The target is a GNAT family acetyltransferase from Planctomycetota.

Target sequence: MSQIEATVYYLQMTAPPETAGRPLPEETRVERAIDPPVPFYRFLYHAIGGDYQWLSRRKLSDADLAVLLGDPRNELFVLYCQGVPAGMVEFDRRQPNEVEIVQFGLMPERIGQGLGRSLLEWTLARAWSYQPSRVWLHTCSLDHPAALPNYQKRGFTLYREERIQREP

Starting minibinder: MLSPEEQLAALRRFQEDIAEELEKTDSDVVTISLSGFSEDEREFLRAAAERGRNSGSYYSIEVRLR

Modelled complex:
Amino acid sequence: MSQIEATVYYLQMTAPPETAGRPLPEETRVERAIDPPVPFYRFLYHAIGGDYQWLSRRKLSDADLAVLLGDPRNELFVLYCQGVPAGMVEFDRRQPNEVEIVQFGLMPERIGQGLGRSLLEWTLARAWSYQPSRVWLHTCSLDHPAALPNYQKRGFTLYREERIQREP
Amino acid sequence: MLSPEEQLAALRRFQEDIAEELEKTDSDVVTISLSGFSEDEREFLRAAAERGRNSGSYYSIEVRLR
């Protein structure tokens, strides 16, 4: 089984963005999923994550994942477009005074329609509503090549890189 | 054939081109020329862009190649 080298990029904002972004379209809504069933979370995670799935959730047993999803400081939000799941946002608020964006993405068929910029704006507005000292995330060189530049355009600053070996 | 270091370097240059194009437009589609990359770099970057086009992990910018 071959290993491949990847880089993990750590990005943060330490103040809210100064400019308003594009709002979500009227035919969409974001809803928090409280105590989501594991199969529902895995459906979103696999459908949105595709070939770039994050190991931290994929490798958990169903029992361990259910405990995590039941913690109210782990917040799952689902973007719906005309009643159909179109994207997800997941926050980890278990560390005081910070918000980690654990998952952020759209269903593949929704890419290129402007929803991502609007969802990111919604995500930042929600994250900063908790008044943290920072909002942070990590992404990897094997993820979508536009991810890093897109986050940097929105005001995230790269503050750490980490080289890793992983299975493809 | 690119080493892992050469792959990362090519990817970083590609991402810089994407960042530059993103500054020019509010479109969620950017077009990137590969003319400044070697043949091996082009092959690697085409594969990376295809993975992104076939995966919704993250969001929302479509990268087209020419």

All structures and outcomes here are computed predictions, and none has been checked by experiment.

## Design 1

We begin with L22Y/S55L, which ranks worse than its parent, the starting design. In the parent, Leu22 on the first helix rests against the target's Pro149 and Asn150, while loop residue Ser55 meets the target's Tyr52. The mutant cannot be placed reliably, so we cannot tell which larger side chain is responsible.

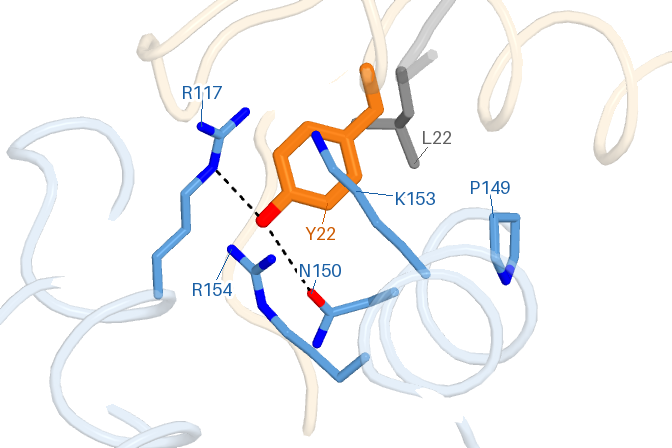
L22Y, with the old side chain gray and the new one orange, near target residues Pro149, Asn150 and Lys153 in blue. Each close-up shows one of several predicted models, with close polar atoms joined by dashes; only those that persist from model to model count as bonds in the text.

## Design 2

With Q15W, on the first helix, predicted affinity decreases. The parent's Gln15 hydrogen-bonds to the target backbone at Pro145 and touches Pro149. Tryptophan may be too bulky to preserve that arrangement, though there is no dependable model of this complex to show it.

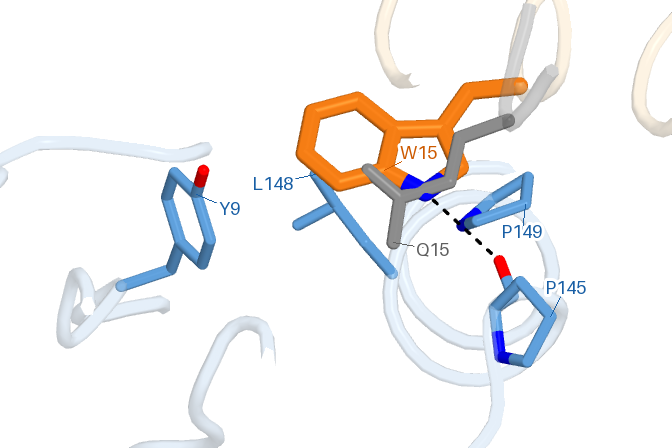
Q15W beside the target's Tyr9, Pro145 and Pro149.

## Design 3

Next is the loop mutation Y58N, and the design ranks better. Tyr58 leaned on the target's His144; Asn58 instead meets the target's Trp54 and forms a backbone-to-backbone hydrogen bond with Phe104. The smaller residue plausibly lets the two main chains approach, outweighing losses such as the binder's Ile61 hydrogen bond to His144. This becomes the parent.

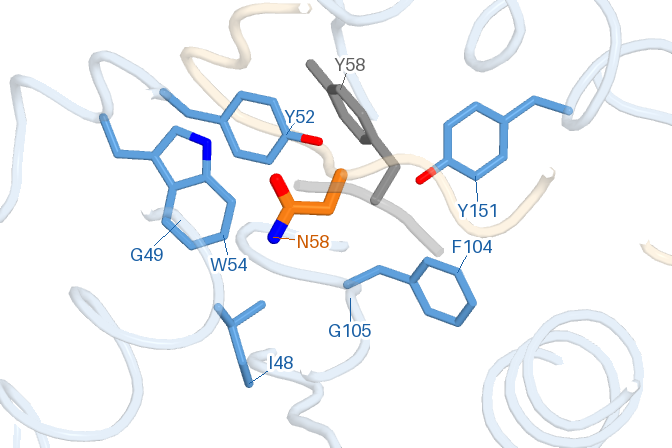
Y58N among the target's Tyr52, Trp54, Phe104 and Tyr151.

## Design 4

G52A, in the second helix, is expected to give a weaker binder. Glycine only grazes the target from Leu142 to His144. Alanine makes fuller contact with His144, but the binder's Leu11 loses touch with the target's Pro145, so the added methyl group may nudge the binder out of position.

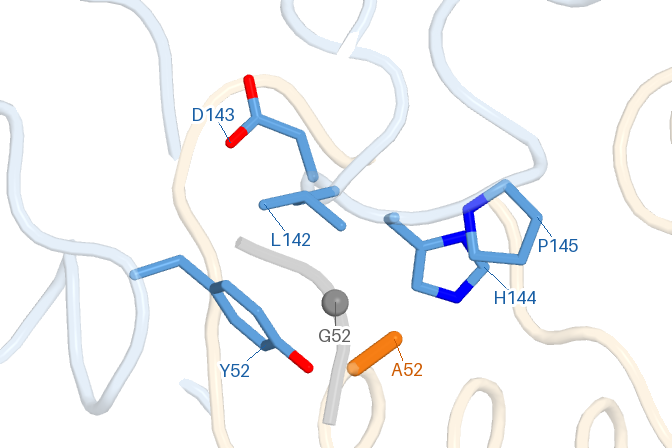
G52A near the target's Leu142, Asp143 and His144.

## Design 5

Back in the loop, Y59K leaves predicted affinity about the same. Lysine lies against the target's Ile111 and His144 as tyrosine did, suggesting that its long carbon chain can stand in for the ring. The parent keeps Tyr59.

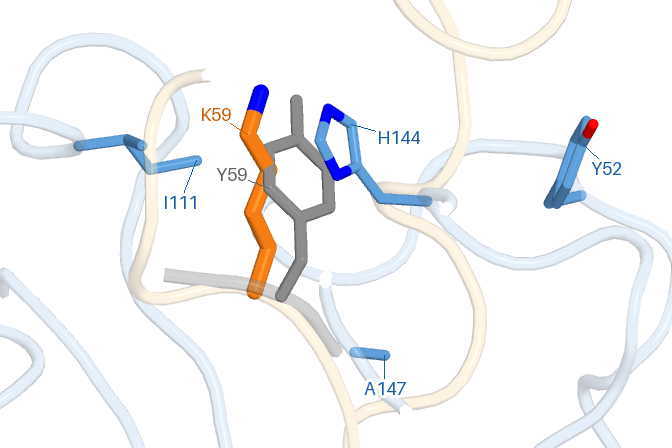
Y59K with the target's Ile111 and His144.

## Design 6

Q15L ranks far worse. Leucine reaches the target's Tyr9 and still touches Pro145, but it has no amide to hydrogen-bond with that proline's backbone, and the Pro149 contact disappears. Hydrophobic contact seems a poor substitute for this polar anchor on the first helix.

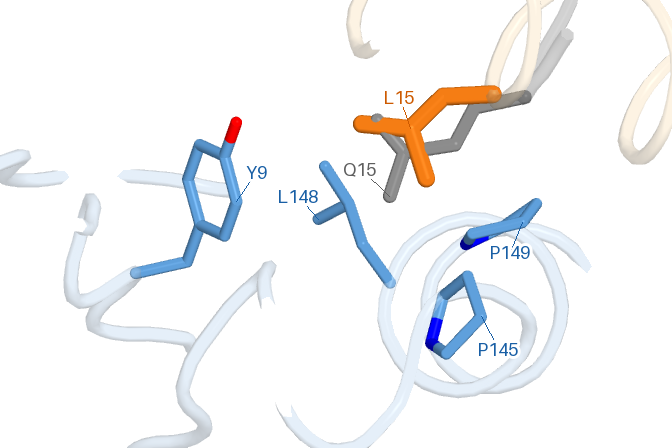
Q15L beside the target's Tyr9, Pro145 and Pro149.

## Design 7

D28P/Y59S alters two loops, and predicted affinity increases. Pro28 gives up aspartate's hydrogen bonds to the target backbone and lies along Gly112, Gln113 and Gly114, perhaps stiffening its own loop. Ser59 gains a hydrogen bond to the target's His144, as does the backbone of the binder's Ile61, while the binder's Asp26 gains a salt bridge to the target's Lys153. We cannot divide the credit, and both mutations carry forward.

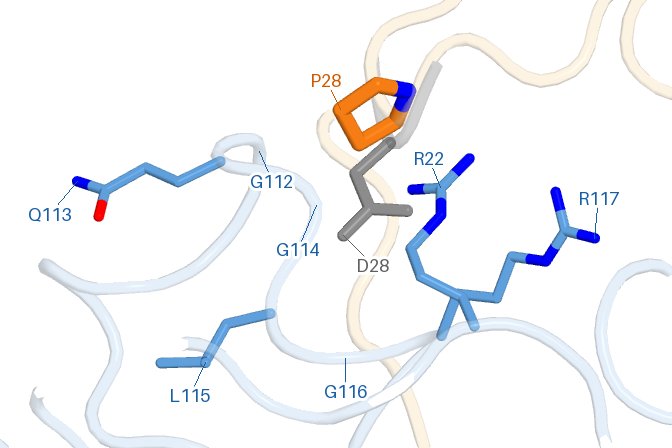
D28P along the target stretch from Gly112 to Arg117.

## Design 8

With E5R/A19D, both on the first helix, the design is expected to be a far weaker binder. Arg5 removes a like-charge pairing with the target's Glu5 but finds no lasting partner. Position 19 only brushes the target's Pro149, before and after. These contacts do not explain so large a drop.

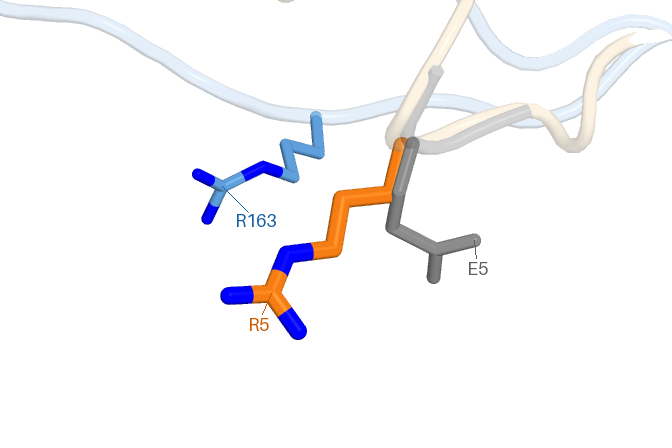
E5R with the target's Arg163.

## Design 9

F14H/E62R ranks worse. On the first helix, His14 retains phenylalanine's contact with the target's Pro145. On the second strand, where glutamate hardly reached the target, Arg62 hydrogen-bonds to the Pro108 backbone and touches Ile111. A more polar ring against proline may cost more than these additions return, but neither mutation is tested alone.

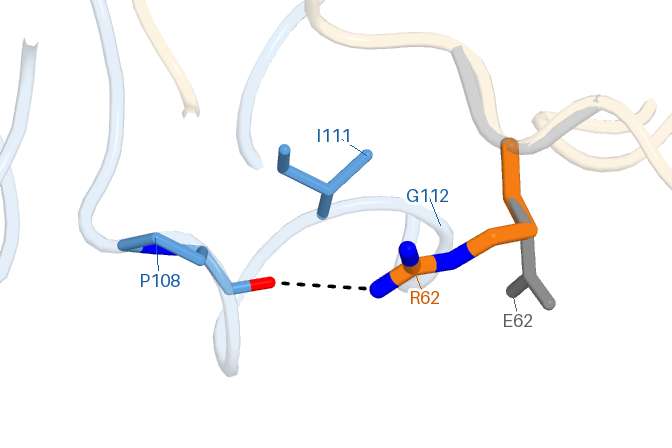
E62R near the target's Pro108, Ile111 and Gly112.

## Design 10

E5A makes essentially no difference to the ranking and is not kept. Alanine removes the negative charge near the target's Glu5 and makes no stable contact. This suggests that the drop with E5R/A19D comes from adding arginine, aspartate or both, rather than from losing glutamate.

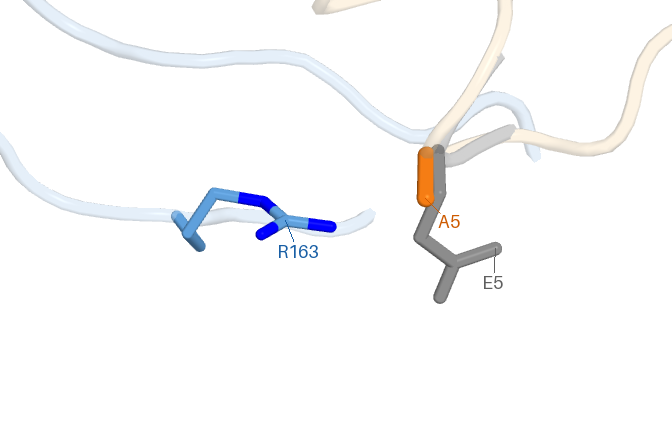
E5A with the target's Arg163.

## Design 11

Predicted affinity holds roughly steady with L11I, on the first helix. Isoleucine makes less contact with the target's Ser141, and the binder's Gln15 switches its hydrogen bond from the target's Pro145 to Tyr9. The changes may offset one another, and Leu11 stays.

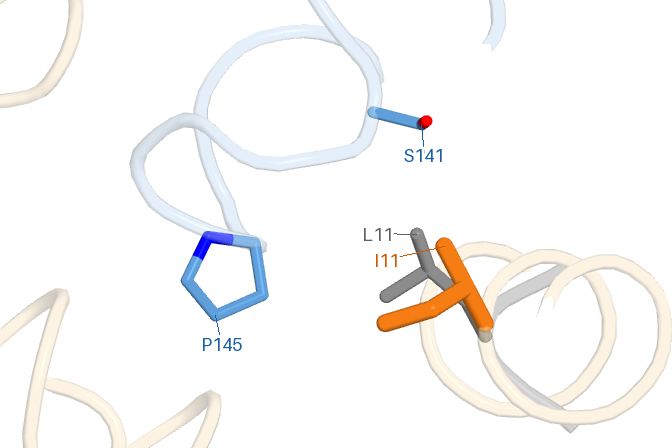
L11I beside the target's Ser141 and Pro145.

## Design 12

For the loop mutations P28S/G56L, predicted affinity decreases sharply. Ser28 loses most of proline's contact with the target's glycine-rich loop. Leu56 touches the target's Ile48, Gly49, Gln103 and Phe104, but glycine's backbone hydrogen bonds to Ile48 and Leu106 vanish, along with the bond from the binder's Asn58 to Phe104. A side chain here may pry the backbones apart, although losing Pro28 could also contribute.

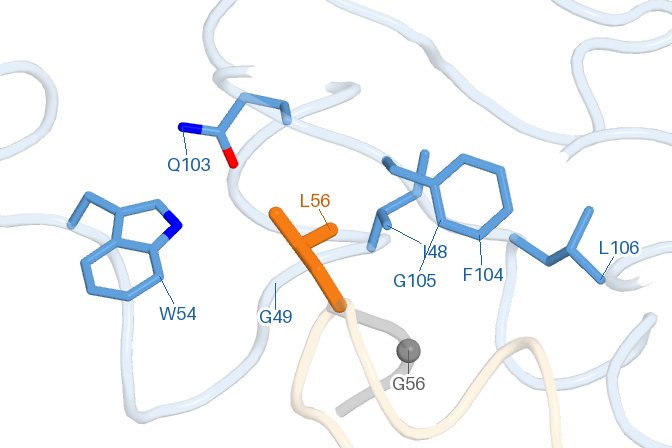
G56L among the target's Ile48, Gly49, Phe104 and Leu106.

## Design 13

I18M, on the first helix, ranks far worse. Both residues sit against the target's Pro145, Ala146 and Pro149, so the contacts alone offer no explanation. Possibly the branched, less flexible isoleucine fits this nonpolar patch more snugly.

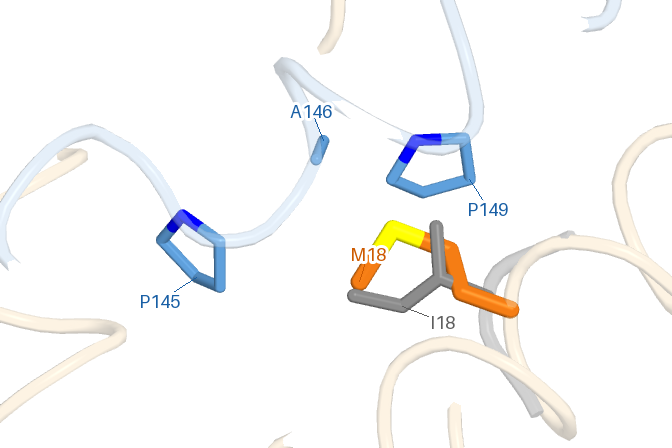
I18M against the target's Pro145, Ala146 and Pro149.

## Design 14

With S57I, we have a design expected to be a stronger binder. In the parent's loop, Ser57 makes a backbone hydrogen bond with the target's Ile48. Isoleucine trades it for contact with Ile48, Gly49 and Leu55, probably burying hydrophobic target surface that serine cannot cover. This becomes the parent.

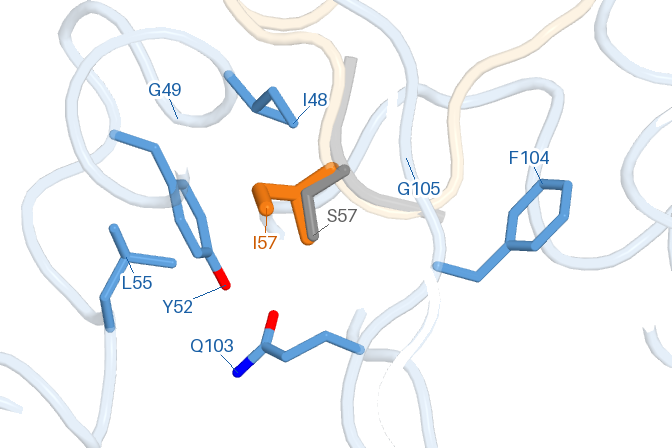
S57I near the target's Ile48, Gly49 and Leu55.

## Design 15

L8Y/Q15L, on the first helix, lowers predicted affinity. Tyr8 keeps leucine's contact with the target's Arg163 and adds a hydrogen bond to Glu161, while Leu15 again forfeits the bond to the target's Pro145. Q15L is the likelier cause, given its effect alone in an earlier parent.

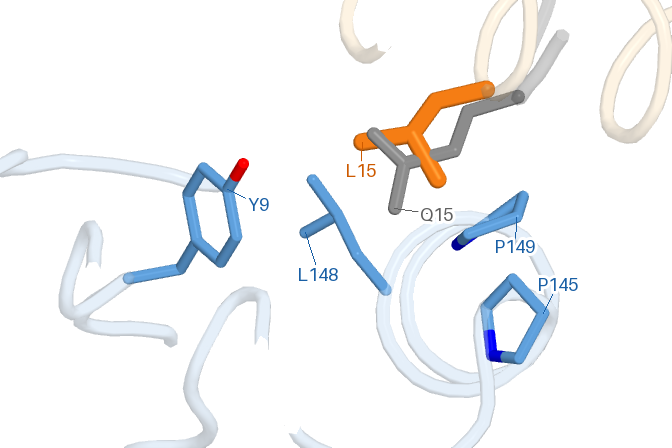
Q15L with the target's Tyr9, Pro145, Leu148 and Pro149.

## Design 16

E62Q, on the second strand, ranks about level with the parent and is not kept. Both side chains merely skim the target's Ile111 and Gly112, so the negative charge appears to matter little.

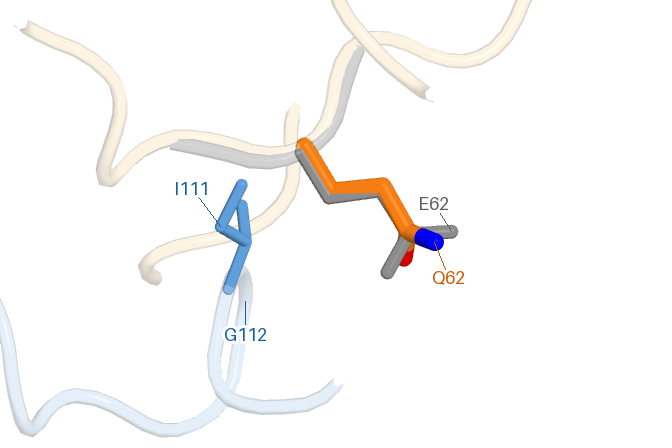
E62Q beside the target's Ile111 and Gly112.

## What the predictions favor

The best design carries D28P/S57I/Y58N/Y59S. It ranks far better than the start, and its interface is predicted with confidence.

Final sequence: MLSPEEQLAALRRFQEDIAEELEKTDSPVVTISLSGFSEDEREFLRAAAERGRNSGINSSIEVRLR

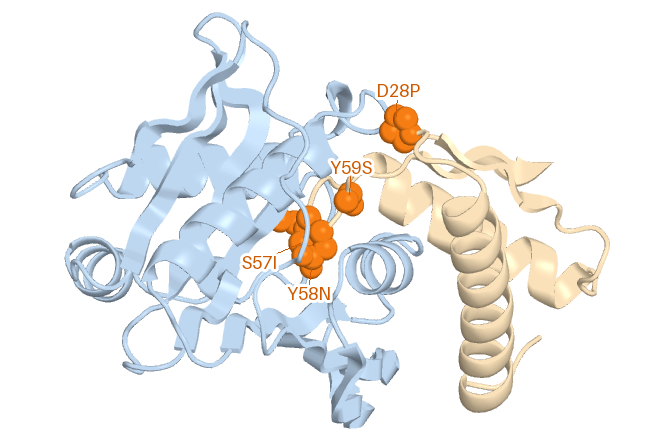
The final complex, with the target pale blue, the binder pale orange and the side chains changed by D28P/S57I/Y58N/Y59S as orange spheres.

Along the binder's first helix, the predictions favor nonpolar side chains against the target's Pro145 region, particularly Ile18 and possibly Phe14, with Gln15 supplying a hydrogen bond. In the following loop, acidic Asp26 pairs with the target's Arg117 and Lys153, and Pro28 fits against its glycine-rich stretch.

The binder's later loop does best with close backbone pairing and a hydrophobic side chain at position 57. Gly56 bonds to the target's main chain, Ile57 covers the target's Ile48 and Leu55, and small polar residues follow. In the final model, Asn58 hydrogen-bonds to the target's Phe104, Thr139, Asp143 and Tyr151, while Ser59 sits against its His144.

The predictions argue against leucine or tryptophan at binder position 15, methionine at 18, and added bulk at Gly52 and probably Gly56. They favor new hydrophobic contact where it leaves the hydrogen bonds of Gln15, Gly56 and Asn58 intact.